The binder, an antibody Fv, covered a patch of β-strands and the loops beside it on a surface-adhesin protein E-like domain-containing protein from Nitrospirota. The strands presented mostly hydrophobic side chains, while the loops were rich in glycine and serine. Every structure and every change in binding described here came from computation, with no measurement to confirm it.

Target sequence: MHAEWVAVEKNNELAGIMTVYVDPDTIRRKGNLVTMWQLIDFMTMQGGRSPSRFSSTKIQKEFDCAEERLRLLAFTNFWGNMGTGEPSGAYVEGGNWVAVEPDSINQALWEVACNKQ

Starting design: VH: DVQLQESGPSLVKPSQTLSLTCSVTGDSISIDQWSWIRKFPGNRLEYMGYVMFIGFAFYNPSLKSRISITRDTSKNQYYLDLNSVTTEDTATYYCANNFNDYWGQGTLVTVSA VL: DIVLTQSPATLSVTPGNSVSLSCRASQSVGKYLHWYQQKSHESPRLLIKAAGTSISGIPSRFSGSGSGTDFTLSINSVETEDFGMYFCQQESFPYLTFGGGTKLEIK

Co-folded model of the target and the binder:
């Protein structure tokens, strides 16, 4: 069963550009490391003239609840909004760790993943 | 009418960090992909990396340990930091949104003692 | 890591003749292969996207073909303004790479 996407509270800073959602049913914990899926839905199609243009992206991130950092694990771009339509590109190898910046959308995502307020 | 302009030092000493700025007008850097590309003496091009939406960056694996691409959406600018440069990093550096065929003029950076 | 090999490295041609430039990928990139031209002291310019899709404002003598690993840029009846460097570039997310380039020069 497909879980319902829940909009992240911090989305007001991105109004008119994109909306960020999380899927709480995808949260998986292994010690201090947590993985969670997000969806980014764009107002305007991304990729310019590229044949791999997309309107939304499903993203898996790993969150370090001890050191307040996160990294990208995977993403898939989709032609349609809200993860619909043809996939147009994918990445499945972990990226570099980046710090959680105060007052950012990544902080809001980290707080959801790590059960903080 | 999108314009990109590189700025930064034209001369950097070996072992230092090369830092460049791309100023973008006519489009928002909050969307799409914004790249750094360099041309070596001998006219070879190298795709260095890009920053995509929400500030995530992807780098050429050959540069991964030394490169950082970041942005400041409030200034509509994005940046290149290349650490521990050597004379082999001497090149003309371009900022670009190459899928929309938007390019800066390029800036020559020479790495020498 | 996807390597693009362009051949020949240098191509000497008399204006009026037609030429073909080759780009070979180390693994399949589907149709996600683009061609750029760069003349001396200019920024690169997009010629062909997605293997063979034309770009508005680019002369019709430029055409592209191929898919997977083997790609060709064709220039029908080369003109003097066509001399310069030609690069292929692949778009296999998230890592983008350029080929080594082909120099097109007057014979």
């Amino acid at each position: 069963m497909h879980a319902e996407w829940v909009a992240v509270e911090k989305n007001n800073e991105l109004a008119g550009i994109m909306t960020v959602y999380v899927d709480p049913d995808t949260i998986r914990r292994k010690g201090n490391l947590v993985t969670m899926w997000q969806l980014i839905d764009f107002m305007t199609m991304q990729g310019g003239r590229s044949p791999s243009r997309f309107s939304s992206t499903k993203i898996q991130k790993e969150f370090d609840c001890a050191e307040e950092r996160l990294r990208l694990l995977a993403f898939t771009n989709f032609w349609g909004n809200m993860g619909t339509g043809e996939p147009s590109g994918a990445y499945v190898e972990g990226g570099n760790w980046v710090a959680v910046e105060p007052d950012s959308i990544n902080q809001a995502l980290w707080e959801v993943a790590c059960n903080k307020q | 009418d999108v314009q990109l302009q590189e700025s930064g030092p034209s001369l950097v000493k070996p072992s230092q960090t090369l830092s460049l700025t791309c100023s973008v007008t006519g489009d928002s850097i909050s969307i799409d992909q914004w790249s750094w590309i360099r041309k070596f003496p001998g006219n070879r091009l190298e795709y260095m990396g890009y920053v995509m939406f929400i500030g995530f960056a992807f780098y050429n694996p050959s540069l991964k340990s030394r490169i950082s691409i970041t942005r400041d959406t409030s200034k509509n600018q994005y940046y290149l930091d290349l650490n521990s440069v050597t004379t082999e990093d001497t090149a003309t550096y371009y900022c670009a949104n190459n899928f929309n065929d938007y390019w800066g003029q390029g800036t020559l950076v020479t790495v020498s003692a | 890591d996807i390597v693009l090999t362009q051949s020949p490295a240098t191509l000497s041609v008399t204006p009026g003749n037609s030429v073909s430039l080759s780009c070979r990928a180390s693994q399949s990139v589907g149709k996600y292969l683009h061609w750029y031209q760069q003349k001396s002291h200019e920024s690169p310019r997009l010629l062909i996207k997605a293997a063979g899709t034309s770009i508005s404002g680019i002369p019709s003598r430029f055409s592209g073909s191929g898919s997977g690993t083997d790609f060709t840029l064709s220039i029908n009846s080369v003109e003097t303004e066509d001399f310069g460097m030609y690069f292929c570039q692949q778009e296999s997310f998230p890592y983008l790479t350029f080929g080594g380039g082909t120099k097109l020069e007057i014979k």

Numbering runs sequentially along each chain and follows no antibody scheme. Residues marked heavy-chain or light-chain, and all substitutions, belong to the binder; the rest belong to the target.

At the start, heavy-chain CDR-H2 lay across the strands, with heavy-chain F53 against I40, F42, F54 and T57. The light chain met the loop from R49 to S52 and reached Y91. Each step was compared with the working design, the best one up to that point.

## Step 1

Heavy-chain Y59→R with light-chain F93→Y and Y95→I gave a predicted loss. Light-chain F93 had rested on S52, while the two tyrosines had only grazed N96 and Y91, respectively. The variant could not be placed reliably on the target, leaving the cause unknown, and the starting design was kept.

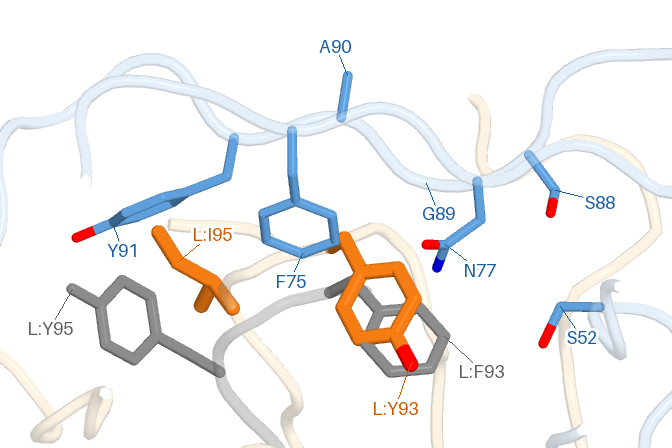
Light-chain F93→Y and Y95→I near S52 and Y91, with old side chains gray, new ones orange and target residues blue. Only one of the repeated predictions is pictured each time, with dashes for its possible hydrogen bonds; the text follows the consensus of the predictions, so the two can differ.

## Step 2

Predicted affinity decreased with heavy-chain F53→L and F56→G. The first ring had covered I40, F42, F54 and T57, and the second K61 and L70. No dependable model of the complex emerged, but removing two aromatic rings plausibly left too little hydrophobic surface against the strands. Neither substitution was retained.

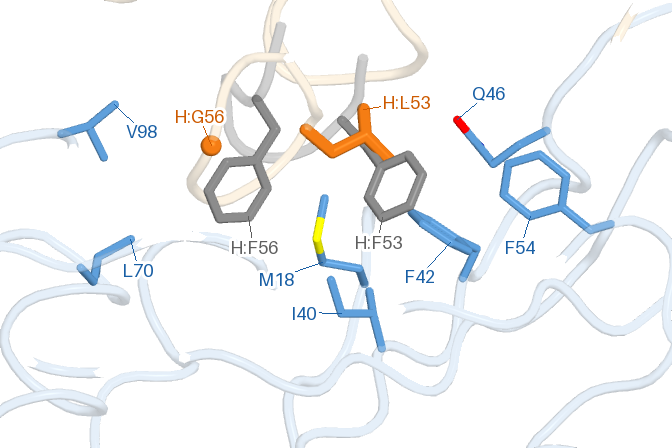
Heavy-chain F53→L and F56→G with I40, F42, F54 and L70.

## Step 3

Heavy-chain G55→D, F56→I, F99→W and N100→Y produced a predicted gain. In CDR-H3, the tryptophan traded the phenylalanine's contact with S50 for Q46, G47 and F54, and made a backbone-to-backbone hydrogen bond with R49. The tyrosine settled on G48. Glycine leaves the backbone exposed, which may suit such flat rings.

In CDR-H2, the aspartate hydrogen-bonded to N106, and the isoleucine lay on I59 instead of K61 and L70. Hydrogen bonds from heavy-chain D32 to Q46 and light-chain E91 to S52 were lost. The four substitutions, whose shares could not be separated, entered the working design.

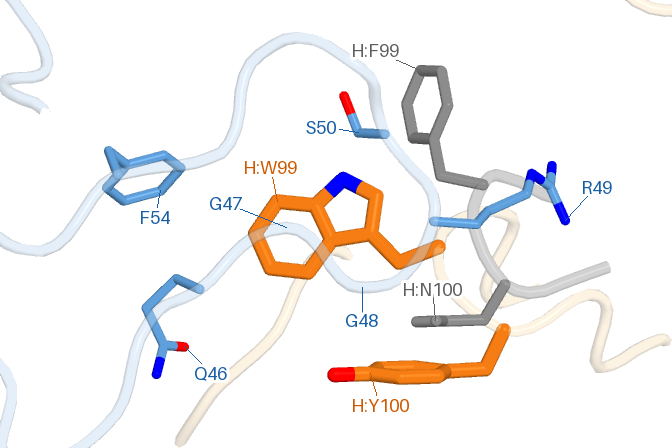
Heavy-chain F99→W and N100→Y beside the Q46–S50 loop and F54.

## Step 4

With heavy-chain S30→G, D32→K, F58→W and Y100→W, the modelled interaction became much weaker. Heavy-chain F58 had fitted against L72, F75 and Y91, and heavy-chain Y100 against G48; the other two had made only marginal contact. Larger rings might have crowded these sites, though no trustworthy structure was available to show it. The set was discarded.

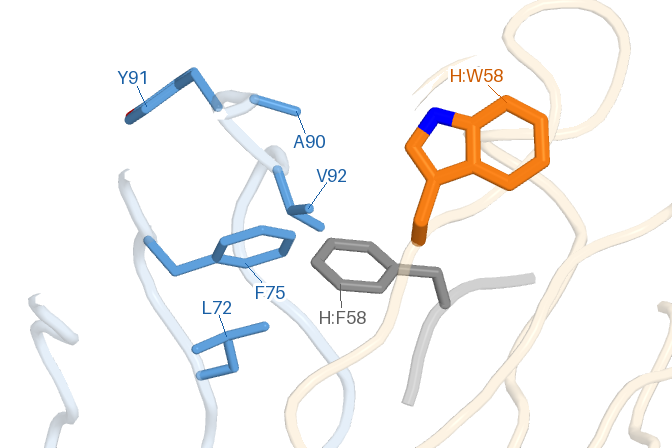
Heavy-chain F58→W near L72, F75 and Y91.

## Step 5

Heavy-chain D55→N and N98→R with light-chain Y32→R brought a large predicted loss. The original residues had supplied, in order, a hydrogen bond to N106, a backbone hydrogen bond to R49 and packing on P51. The new binding arrangement was uncertain. Adding positive charge near R49 may have been unfavorable, and the working design stayed unchanged.

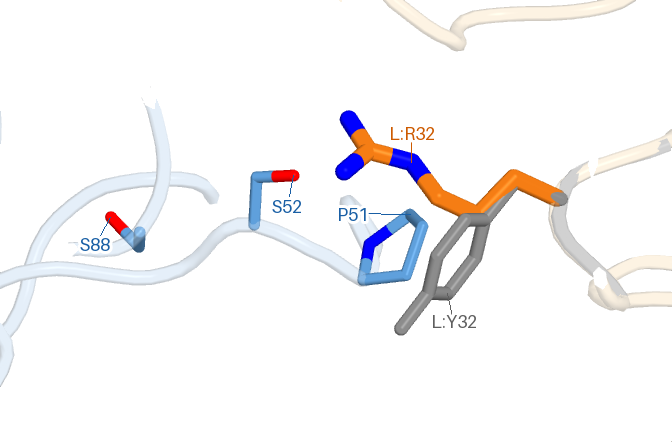
Light-chain Y32→R near P51 and S52, with the variant overlaid on the earlier design's pose.

## Step 6

Predicted affinity increased sharply with heavy-chain S30→I and F58→V. The serine had only brushed M18, whereas the isoleucine made a hydrophobic contact with I17. The valine kept Y91 but gave up L72 and F75. Heavy-chain K64, in the framework, now reached G95 and N96, while heavy-chain D55 lost its bond to N106 and heavy-chain I31 its packing on I17. A smaller residue at position 58 may have let the loop settle closer, but neither substitution was tested alone. Both were carried forward.

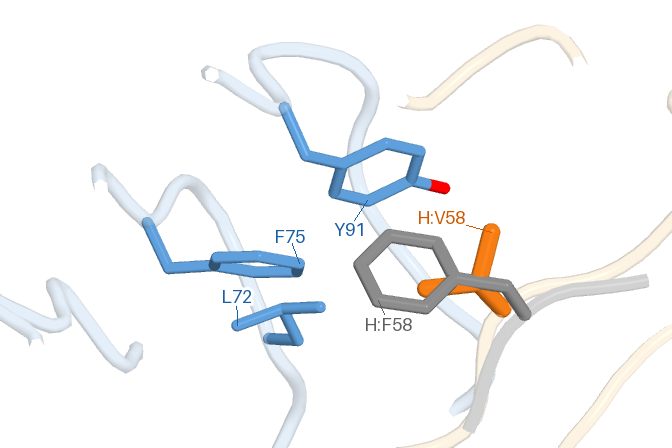
Heavy-chain F58→V beside L72, F75 and Y91.

## Step 7

Heavy-chain D101→E and light-chain Y32→L left predicted affinity essentially unchanged. Either acid only skimmed R49, and leucine packed on P51 as tyrosine had, suggesting that this contact did not require a ring. Heavy-chain K64 gained a salt bridge to E93, while light-chain H34 and A50 lost P51. The pair was not adopted.

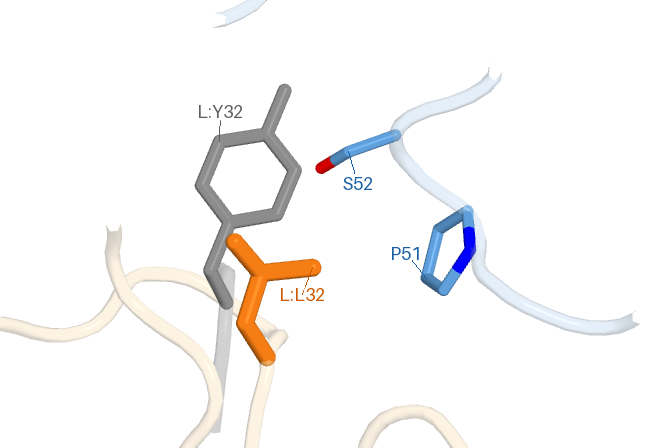
Light-chain Y32→L next to P51 and S52.

## Step 8

The variant with heavy-chain V58→A, W99→L and D101→S and light-chain P94→A was far inferior by the computed score. Leucine lost the tryptophan's contacts with G47, F54 and R49, retaining only a faint one with S50. The serine made no lasting contact, and heavy-chain F53 slipped off F54. Both alanines still met Y91, and the light-chain one added F75 and a backbone hydrogen bond to A90. Losing the large ring seemed the likeliest cost, and nothing was kept.

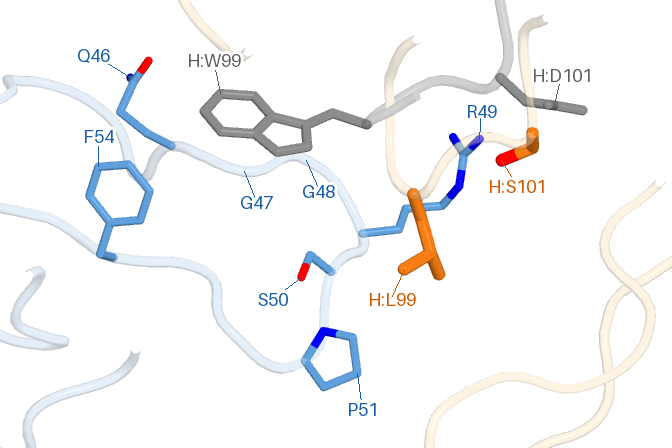
Heavy-chain W99→L and D101→S by G47, R49, S50 and F54.

## Step 9

A large predicted loss followed heavy-chain I31→L and Y100→D with light-chain P94→L and Y95→L. Heavy-chain L31 gained packing on I17 and F42, light-chain L94 added F75 to Y91, and light-chain position 95 stayed out of contact. The aspartate, however, hardly reached G48, where the tyrosine had lain. Heavy-chain F53 also lost F54 and T57, and heavy-chain I56 lost F75. These losses may have outweighed the new packing, and the variant was dropped.

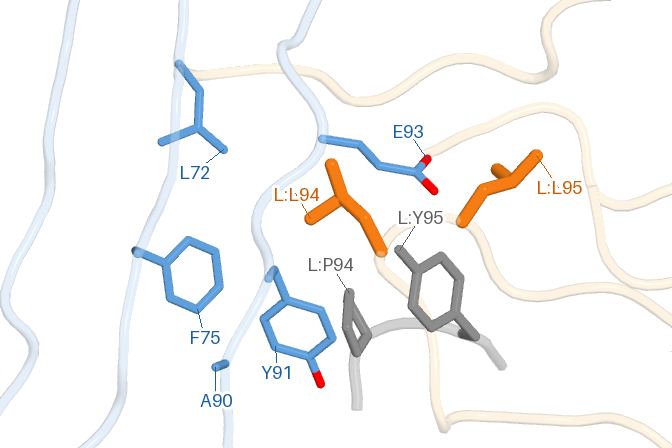
Light-chain P94→L and Y95→L near F75, Y91 and E93.

## Step 10

Heavy-chain Y50→I and Y59→R with light-chain E91→V greatly weakened the modelled interaction. The tyrosines had grazed F75 and packed on N96, respectively, and the glutamate had hydrogen-bonded to S50, which a valine side chain cannot do. The new contacts could not be established. Heavy-chain Y59→R had also figured in step 1, again alongside other changes, so it remained only a suspect. The working design stood.

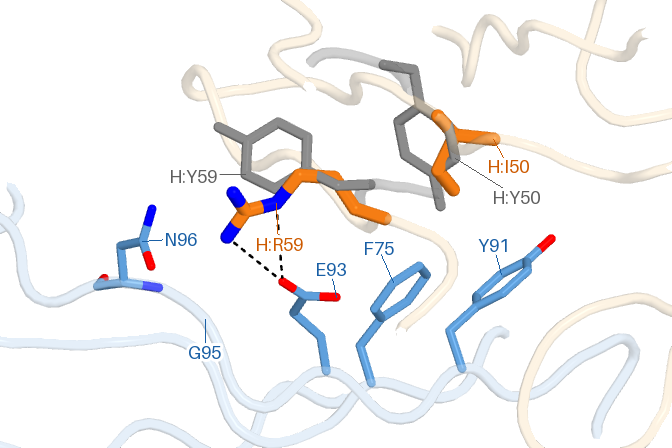
Heavy-chain Y50→I and Y59→R near F75 and N96.

## Step 11

Heavy-chain I31→L with light-chain P94→H and Y95→R strengthened the modelled interaction. The leucine packed on I17, F42 and Q46, where isoleucine had made only light contact. Proline had met just Y91; histidine, with a ring that is both flat and polar, packed on F75 and Y91 and hydrogen-bonded to S88 and the G89 backbone. The arginine formed a salt bridge with E93 from a previously idle position.

Step 9 had included the same heavy-chain leucine, so that residue did not ensure a gain. The polar light-chain pair may have suited this loop better than two leucines, although step 9 had also removed heavy-chain Y100. All three substitutions joined the working design.

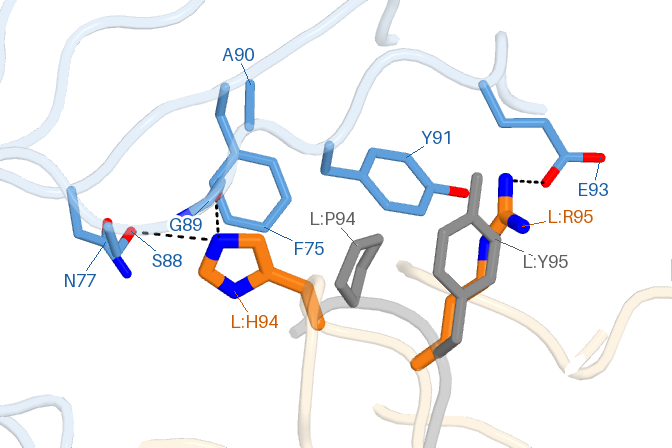
Light-chain P94→H and Y95→R with F75, S88, G89, Y91 and E93.

## Step 12

Predicted affinity fell steeply with heavy-chain Y50→L, F53→M and V58→F. The tyrosine had been at the fringe of F75, the phenylalanine on I40, F42, F54 and T57, and the valine on F75 and Y91. The complex could not be modelled with confidence. As in step 2, losing the ring at position 53 was a plausible cause, though restoring bulk at 58 could also have contributed. None was kept.

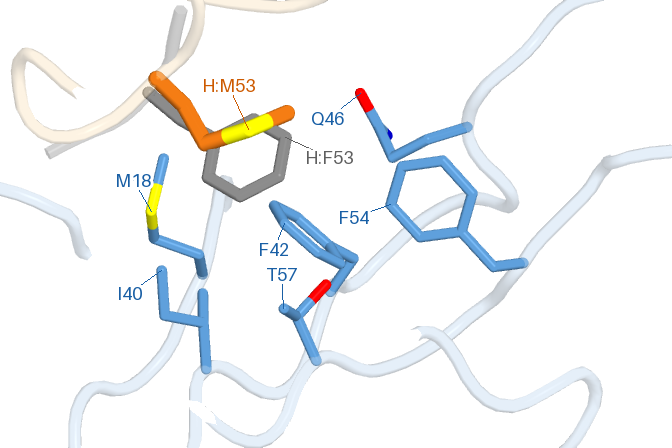
Heavy-chain F53→M among I40, F42, F54 and T57.

## Step 13

Heavy-chain I54→G and light-chain K31→N made no clear difference to predicted binding. Glycine preserved the backbone hydrogen bond to K61 but gave up packing on M18, V20, I40 and I105. The asparagine reached P51, where lysine had had no steady partner. The contacts did not explain why so much packing could go at so little cost. The working design was retained.

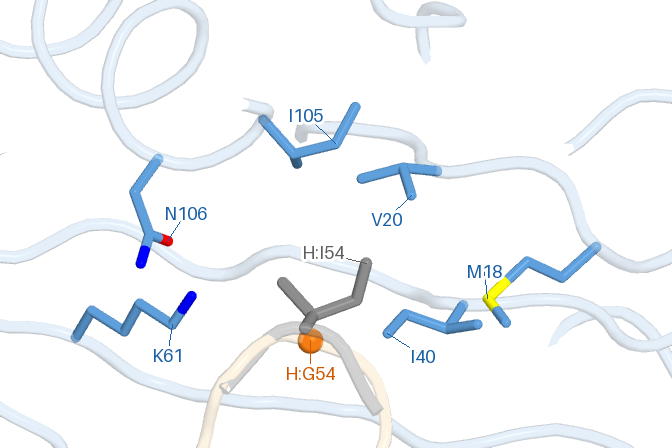
Heavy-chain I54→G near M18, V20, I40, K61 and I105.

## Step 14

Heavy-chain I56→V, W99→D, Y100→Q and D101→Q led to a large predicted loss. Valine moved from I59 and F75 to L72, and heavy-chain Q101 made no stable contact. Heavy-chain D99 and Q100 engaged R49, abandoning the rings' packing on G47, G48 and F54. Light-chain E91 exchanged its bond to S50 for a salt bridge with R49. These polar contacts apparently could not replace aromatic cover of the loop, and the set was rejected.

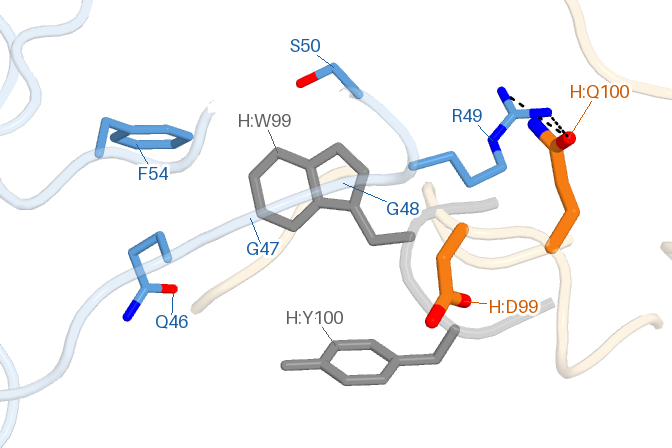
Heavy-chain W99→D and Y100→Q beside G47, G48, R49 and F54.

## Step 15

With heavy-chain D32→G and light-chain F93→N, predicted affinity held level. The heavy-chain position barely reached Q46 before or after, and the light-chain position stayed at the edge of Y91. Both side chains appeared peripheral by this stage, and the working design was left as it was.

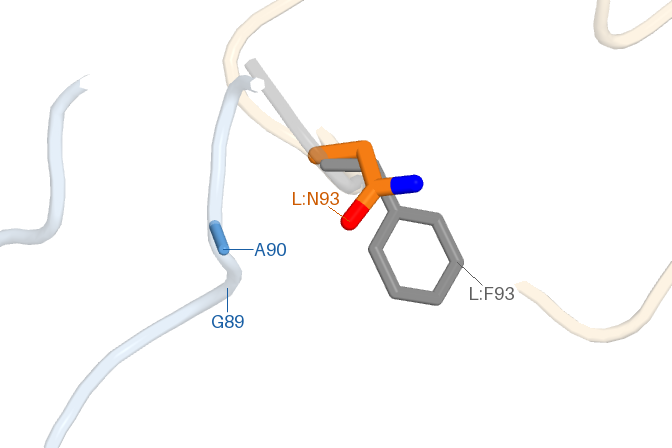
Light-chain F93→N near G89 and A90.

## Step 16

Heavy-chain D32→G and light-chain F93→N, now joined by light-chain I55→V, again gave no appreciable predicted change. The first two remained peripheral. Valine lost isoleucine's slight contact with R49, and light-chain K49 lost its packing and hydrogen bond there, suggesting that these contributed little. The substitutions were not taken up.

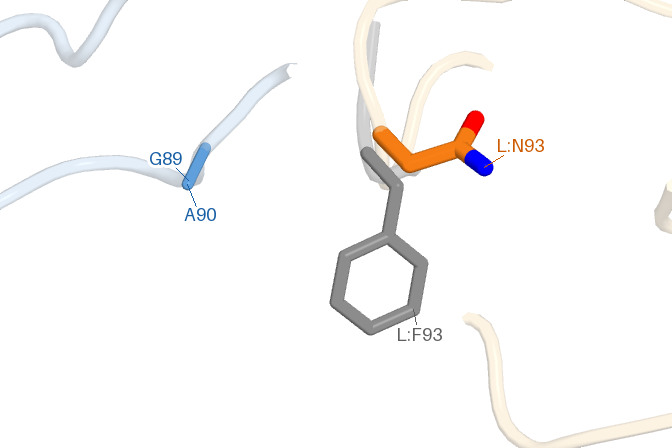
Light-chain F93→N beside G89 and A90.

The best design overall was that of step 11, which also carried the substitutions of steps 3 and 6. It had a confidently modelled interface and was far superior to the start by the computed score.

Final design: VH: DVQLQESGPSLVKPSQTLSLTCSVTGDSIILDQWSWIRKFPGNRLEYMGYVMFIDIAVYNPSLKSRISITRDTSKNQYYLDLNSVTTEDTATYYCANNWYDYWGQGTLVTVSA VL: DIVLTQSPATLSVTPGNSVSLSCRASQSVGKYLHWYQQKSHESPRLLIKAAGTSISGIPSRFSGSGSGTDFTLSINSVETEDFGMYFCQQESFHRLTFGGGTKLEIK

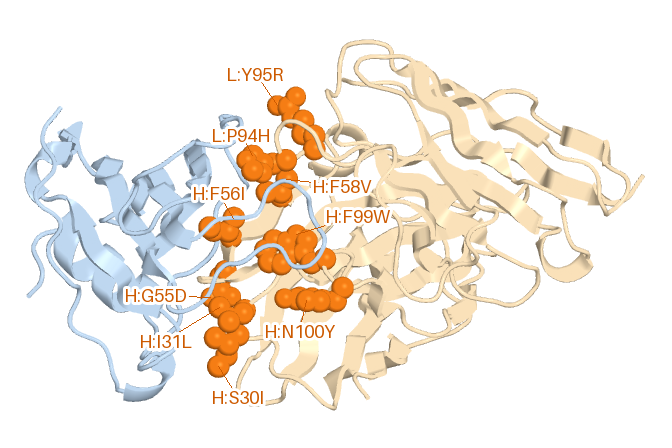
The final complex, with the target pale blue, the binder pale orange and side chains that differ from the start as orange spheres.

Since substitutions always came in groups, each positional preference remained an inference. On the strands, the predictions favored an aromatic heavy-chain F53 against I40, F42, F54 and T57, and compact branched residues at heavy-chain 56 and 58 against I59, F75 and Y91. Aliphatic residues at heavy-chain 30 and 31 suited I17.

On the loops, they favored large rings at heavy-chain 99 and 100 over G47, G48 and F54, and a hydrogen-bonding light-chain E91 at S50. They also favored a polar ring at light-chain 94 for S88, G89 and Y91, and a positive charge at light-chain 95 facing E93. Heavy-chain 32 and 54 and light-chain 93 appeared tolerant. The changes to avoid, by these predictions, were removing the rings at heavy-chain 53, 99 or 100, putting bulk back at heavy-chain 58, and trading loop packing for polar contacts with R49.